Reshaping a nanobody against ribosomal protein eL18

The target was eL18, a protein of the large ribosomal subunit from Candidatus Altarchaeota, and the sequence used may cover just one domain. Its binding site spanned helices, strands and loops, mixing nonpolar side chains with many charged ones.

Target sequence: MRTHYAEDVNRLQLIEELKKTAKEKNAAVWGKIADELSRTRKKRRCVNVWKINKFTQKGDVVLIPGKVLGDGILDHKVEVAAFKFTENAKEKIKDYGGEIISIPELLKKNPEGSNIKIIS

Starting nanobody: DVQLVESGGGLVQAGGSLRVSCAASGRTFRIAGMGWFRQAPGKEREFVAAINWYLGFTYYADSVKGRFTISRDSAKNTVYLQMNSLKPEDTAVYYCAAQMAYDIDSIDEPEDYDYWGQGTQVTVSS

This is the structural model for those sequences.
């Protein structure tokens, strides 16, 4: 019960920071992610690693406004940010030297949103 | 490949204060958040506090809000829990945990933390 309040605050604080950064840096990507987080309730997308594999090249930074699932093959290095990951997805991303990067980290290190591929 | 080591636990009188710390080592550059959980004998592990590493936002369980403060020293890869106005019901093993992937919907669930420390005992006598 009270734990859901903490989750709501966490999401709302991130939405606020994304919108602020989008405005300050004229970075539409952060506005788009804030909108996806603000849309409610149930329309979280699921993206499997095979789709990441298909639409990326080695060294890409990928942002997924949804949950990353572990089905399929990922055979090259990518850095992936998303709303949530399954354990299988995390493992497959790391298997080829990739990394999971949090949205707060990506926002802090690349506030202009340059060179980020969005996959949904 | 992240190791977490808690320290600072001990015995303290009710109403007293204690500070526990957790040093992270290994591949720490991708830590997205850190938190404290606790487990009393015969009870489930429960959330205490968490901090977002890059943005600095803090979160607290209702039972400790106003009494406990979580903070971080980014240069030392260390998180602290300052515990004031301690009560006997705060007696527990306190665990440090690290989250590598930011879970947008969950900050207080143990399942979303990737690495755990061994725990440090905090005992509050009446």

All structures and binding outcomes here came from computed models of the complex, and none was measured. Each mutant was made from the best design so far, called the reference, and compared with it. Swaps were always in the nanobody, whose binding loops are CDR1, CDR2 and CDR3, and numbering runs sequentially along each chain.

The first mutant was L55F in CDR2, where leucine rested against target E17 and P104. Predicted binding was far weaker, and the nanobody could not be placed with confidence. The ring may have been a poor match for a spot that suited leucine's branched shape.

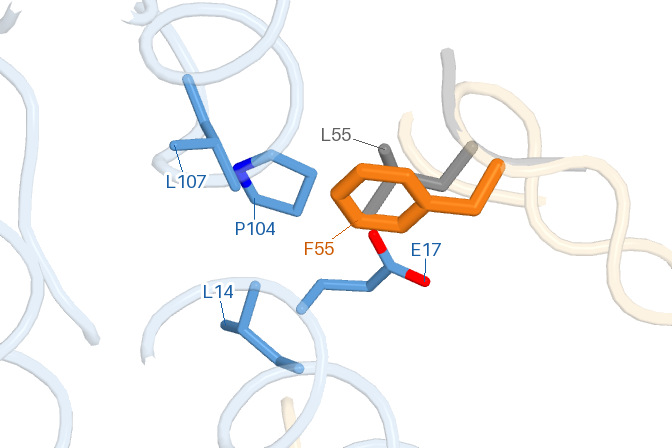
L55F near target L14, E17, P104 and L107, with the old side chain gray, the new one orange and target residues blue. Only one of the repeated predictions is pictured each time, with dashes for its possible hydrogen bonds; only those that persist from model to model count as bonds in the text.

M100L changed a CDR3 methionine that only grazed target I100. Predicted binding was essentially unchanged, so the starting design remained the reference. Leucine just brushed target K94 and S102, and binder D103 gained a backbone hydrogen bond to target N10. Neither side chain seemed to contribute much directly.

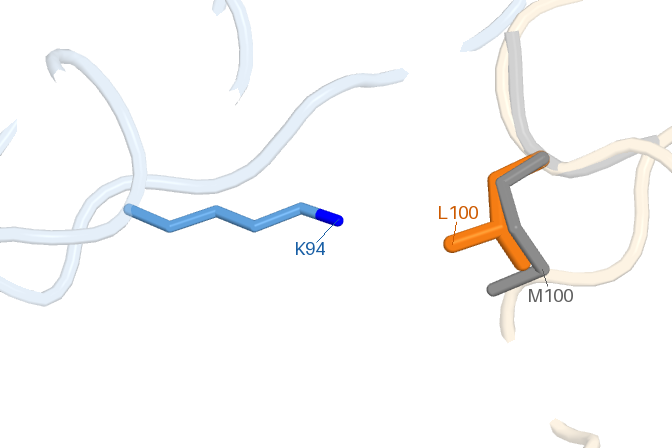
M100L with target K94.

D108E and D112S came together in CDR3. D108 lay against target T3, near the like charge of target E7, while D112 scarcely reached target K84. The mutant was about level by the score and was not kept. E108 touched target A6 and hydrogen-bonded to its backbone, and S112 made no lasting contact, apparently an even trade.

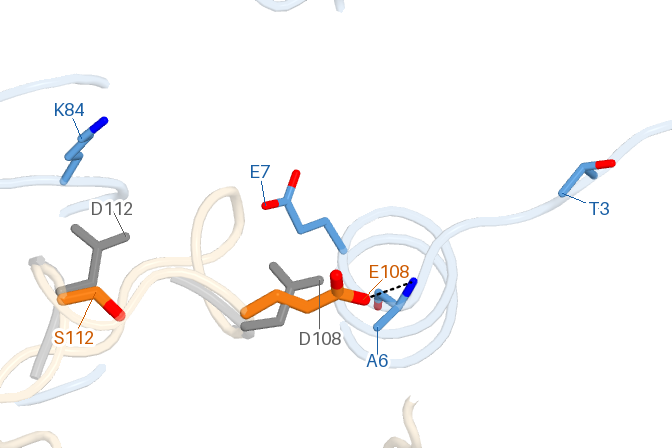
D108E and D112S with target T3, A6, E7 and K84.

Next, G33A in CDR1 was paired with I104P in CDR3. G33 had no stable contact, whereas I104 touched target L14, L37 and F83 and made backbone hydrogen bonds to target N10 and F83. This mutant was predicted to bind better and became the reference.

A33 also stayed off the target. The proline lacked those hydrogen bonds in this model but nestled against target N10, R11, L14 and F83. New salt bridges joined binder D103 to target R44 and binder D112 to target K84, while CDR2 lost some contacts. Proline may have stiffened the loop in a useful shape, though the alanine could share the credit.

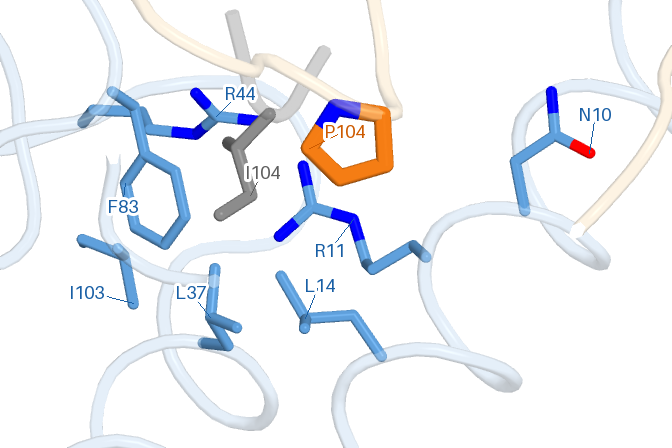
I104P among target N10, R11, L14, L37 and F83.

L55Y put tyrosine in place of the leucine beside target E17 and P104. The result was far less likely to bind, by the model, which found no reliable arrangement for the complex. As with phenylalanine, an aromatic ring was probably too bulky here.

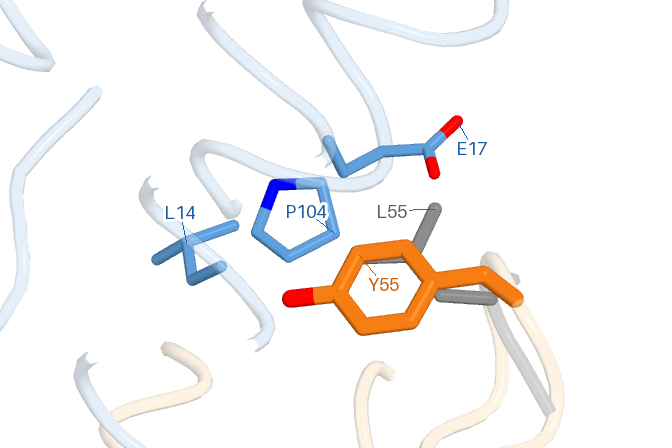
L55Y overlaid on the earlier pose, with target L14, E17 and P104.

Y54L and L55P altered neighboring CDR2 residues. Y54 lay along target P104, E105 and K108, and L55 met target E17 and P104. Predicted binding fell sharply, leaving no trustworthy pose. Losing the ring's surface or forcing proline into the backbone could each have been responsible.

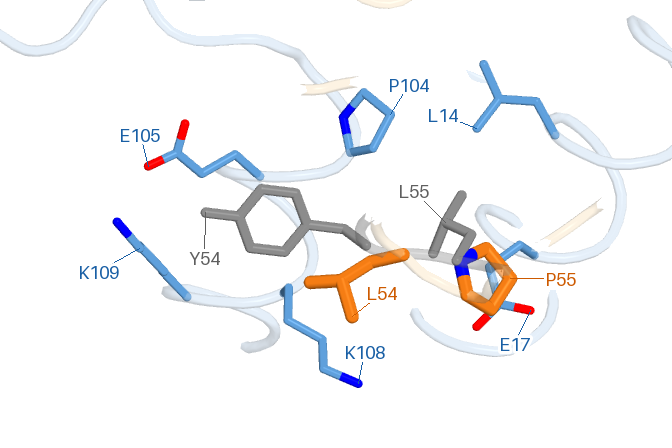
Y54L and L55P overlaid on the earlier pose, with target E17, P104, E105 and K108.

R30M in CDR1 came with F57M in CDR2. R30 formed salt bridges with target E79, E99 and E105, and F57 leaned on target Q13. The pair was far inferior by the score, and its placement was uncertain. Methionine cannot balance those acidic residues, a plausible cost, although the effect of F57M could not be separated out.

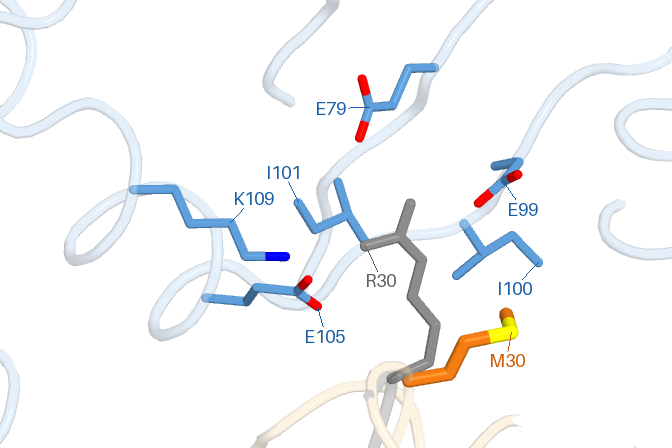
R30M overlaid on the earlier pose, with target E79, E99 and E105.

L55S was combined with D114M. The leucine touched target E17 and P104, while D114 in CDR3 paired with target K90 near target E87. Predicted binding was greatly reduced, and no convincing complex emerged. Giving up nonpolar contact, a salt bridge or both may have been the cause.

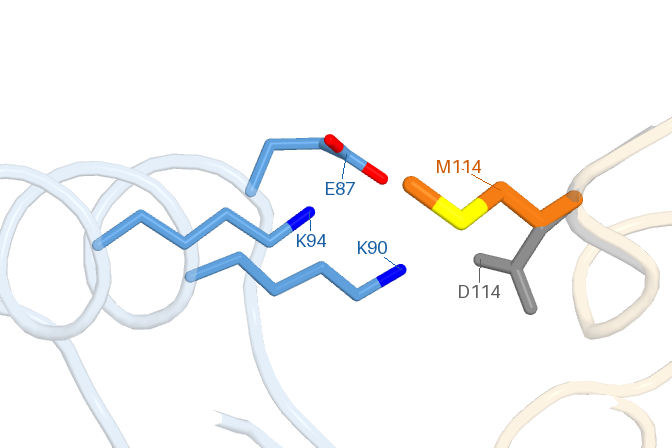
D114M overlaid on the earlier pose, with target E87, K90 and K94.

Y54W and I107V followed. Y54 contacted target P104, E105 and K108, and I107 in CDR3 only skimmed target N10. Predicted binding improved, and both swaps entered the reference. Tryptophan kept the tyrosine's partners and also reached target K109, while V107 remained marginal. Binder D105 gained contact with target R41, and binder R30 lost its bridge to target E79. The broader ring probably covered more of the lysines' nonpolar stems, but this mutant did not isolate it.

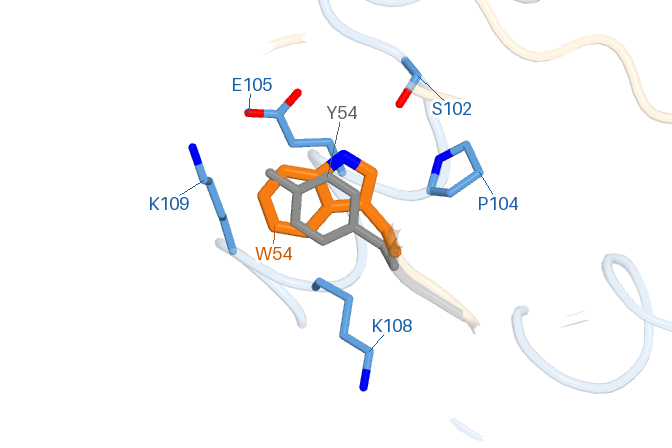
Y54W with target P104, E105, K108 and K109.

D103N and P104I changed adjacent CDR3 residues. D103 bridged to target R44 and K84, and the proline sat against target N10, R11, L14, L37 and F83. The mutant was predicted to bind worse. The restored isoleucine still found nonpolar partners, but N103 lost the salt bridges and only brushed target N10. The missing charge was a likely cause, perhaps along with a looser loop.

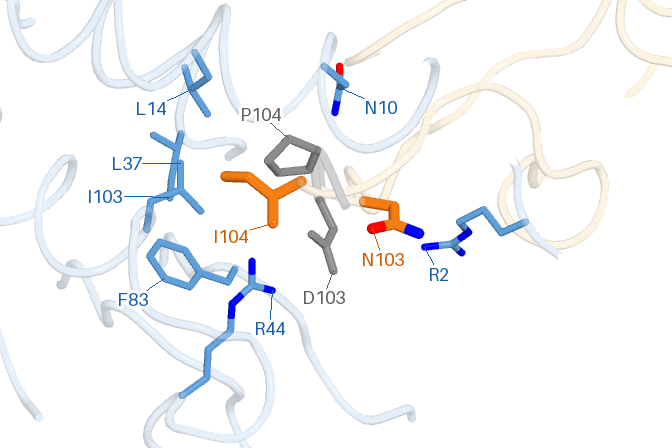
D103N and P104I with target N10, L14, L37, R44 and F83.

W54V, on its own, replaced the ring spanning target P104, E105, K108 and K109. Predicted binding was weaker. Valine fell short of target K109, and binder R30 no longer packed against target E105, supporting the idea that a broad side chain mattered here.

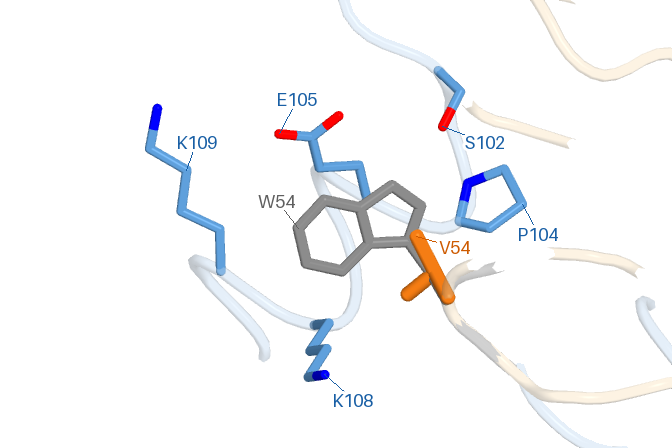
W54V with target P104, E105, K108 and K109.

W54Y was then tried with M100G, changing that same tryptophan and a methionine in light contact with target I100 and S102. The mutant was inferior by the score. Tyrosine hydrogen-bonded to target E105 but missed target K109, and G100 stayed peripheral. Reduced coverage again fitted the result, though glycine's flexibility may have contributed.

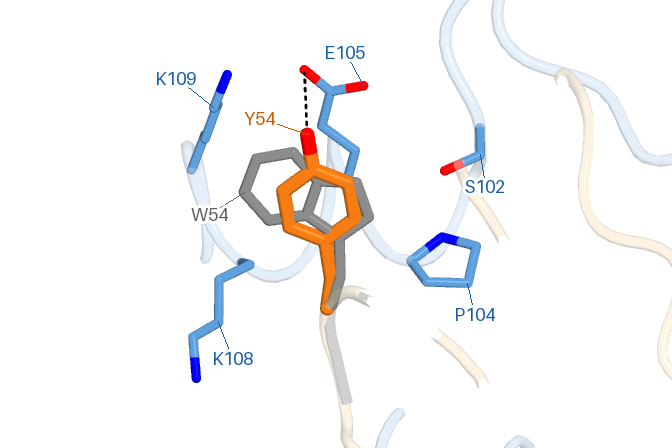
W54Y with target P104, E105, K108 and K109.

W54V and M100L revisited the tryptophan on the target helix and the methionine near target I100 and S102. Predicted binding was far weaker. V54 retained only a glancing contact with target P104, L100 had no steady partner, and binder R30 lost its hold on target E105. M100L had been neutral in the starting design, so its effect may have depended on the surrounding sequence.

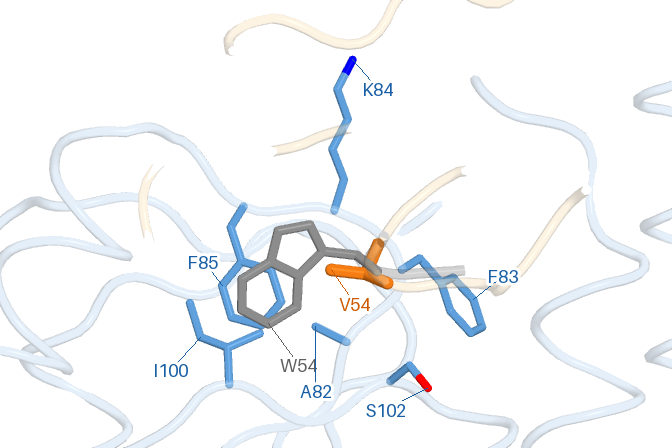
W54V with the old binder overlaid on the new pose, showing target F83, K84, F85, I100 and S102.

F57L and Y102G replaced the phenylalanine on target Q13 and a CDR3 tyrosine on target L14 and P104. The model found this mutant much less likely to bind and could not settle on a pose. Glycine probably left a nonpolar patch uncovered, although F57L may also have hurt.

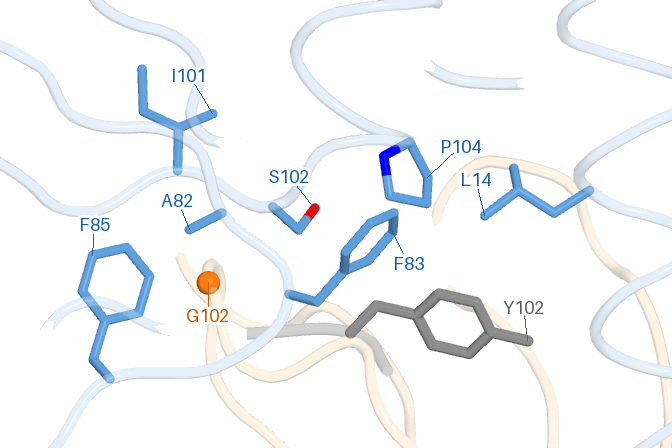
Y102G overlaid on the earlier pose, with target L14, F83, F85 and P104.

R30N and L55E changed the arginine paired with target E105 and the leucine touching target E17, P104 and K108. Predicted binding dropped steeply, with no dependable structure to inspect. Asparagine removed a positive charge and glutamate would bring a negative one near target E17, so either could have spoiled the match.

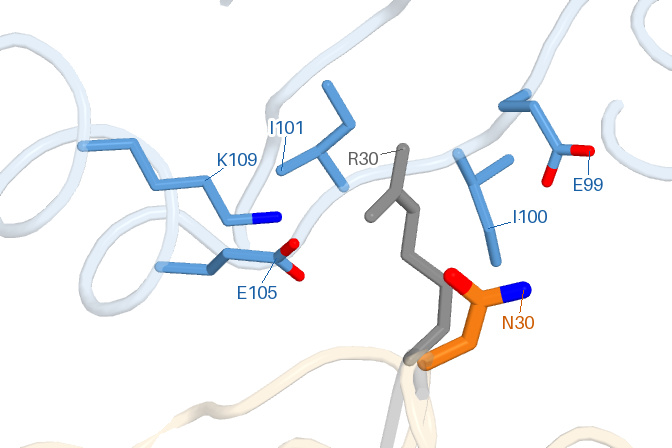
R30N overlaid on the earlier pose, with target E99, E105 and K109.

Y102W alone exchanged the ring resting on target L14 and P104. Predicted binding was stronger, and this became the reference. Tryptophan touched the same residues, while binder D105 lost contact with target R41, so the contacts did not explain the gain.

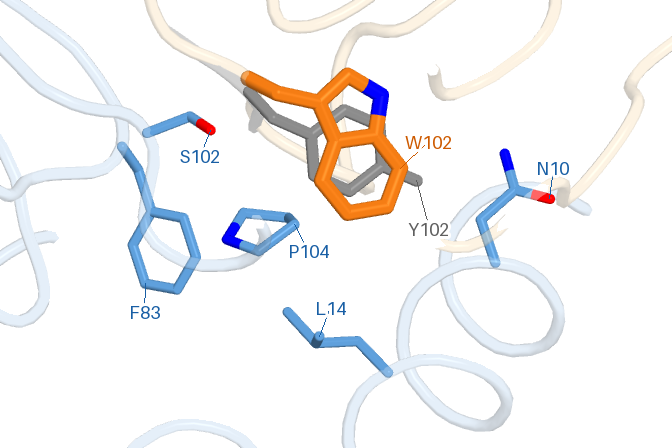
Y102W with target N10, L14, F83, S102 and P104.

W102F put a smaller ring at that position over target L14 and P104. Predicted binding was about the same, and tryptophan stayed. Phenylalanine kept target P104 but not L14, and binder N52 also reached target P104. Since phenylalanine roughly matched tryptophan, shedding tyrosine's hydroxyl may have mattered more than ring size.

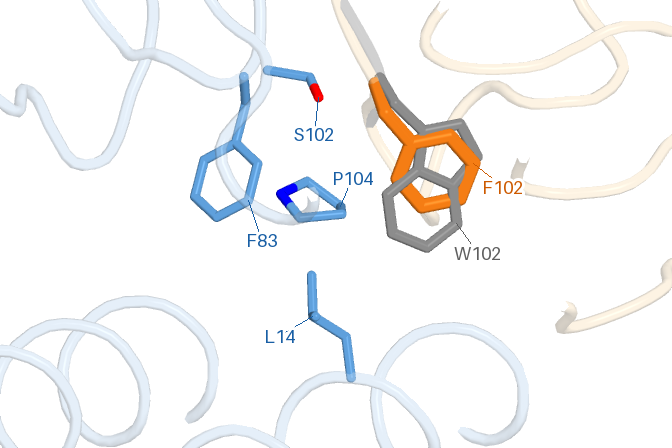
W102F with target L14, F83, S102 and P104.

D103E and D114N altered the aspartate bridging to target R44 and K84 and the one bridging to target K90. The mutant was predicted to bind far worse. All those bridges disappeared: E103 merely rested on target K84, and N114 hardly reached target E87 and K90. The binder's P104 also lost target N10. Glutamate's extra length may have misplaced its charge, while asparagine had none to offer, but their shares of the loss were unresolved.

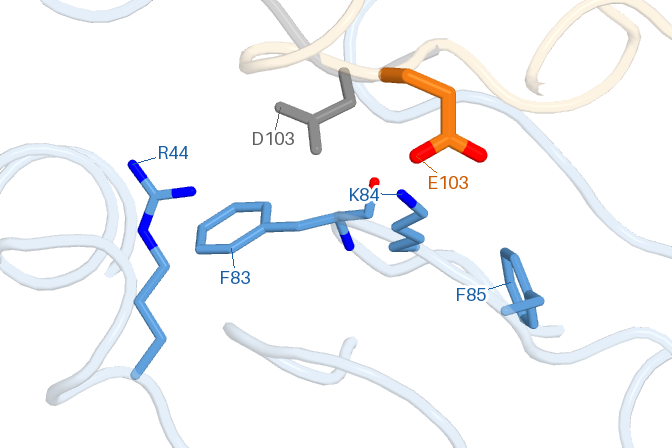
D103E with target R44, F83, K84 and F85.

The best design overall carried G33A, Y54W, Y102W, I104P and I107V. It was predicted to bind far better than the start, with a confidently modelled interface.

Final nanobody: DVQLVESGGGLVQAGGSLRVSCAASGRTFRIAAMGWFRQAPGKEREFVAAINWWLGFTYYADSVKGRFTISRDSAKNTVYLQMNSLKPEDTAVYYCAAQMAWDPDSVDEPEDYDYWGQGTQVTVSS

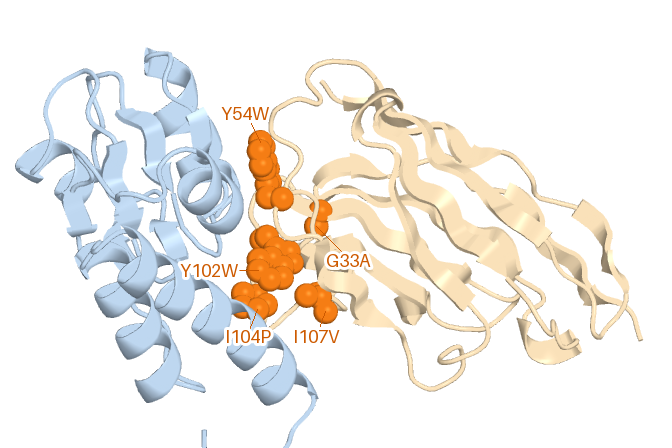
The whole final complex, with the target pale blue, the binder pale orange and side chains that differ from the start as orange spheres.

For this target, the predictions favored well-fitted nonpolar contacts supported by complementary charges. On the binder, that meant tryptophan at 54 along the target helix from P104 to K109, leucine at 55 beside target E17, and tryptophan or phenylalanine at 102 over target P104. Proline at binder position 104, introduced together with A33, suited the patch around target L14 and F83.

The favored designs also kept binder R30 facing target E105, D103 between target R44 and K84, D114 beside target K90 and F57 on target Q13, although these positions were only changed in pairs of swaps. The predictions argued against neutralizing those charges, shrinking binder position 54 or stripping the ring from 102. Most consistently, they argued against replacing L55, since every mutant that did so was predicted to bind far worse.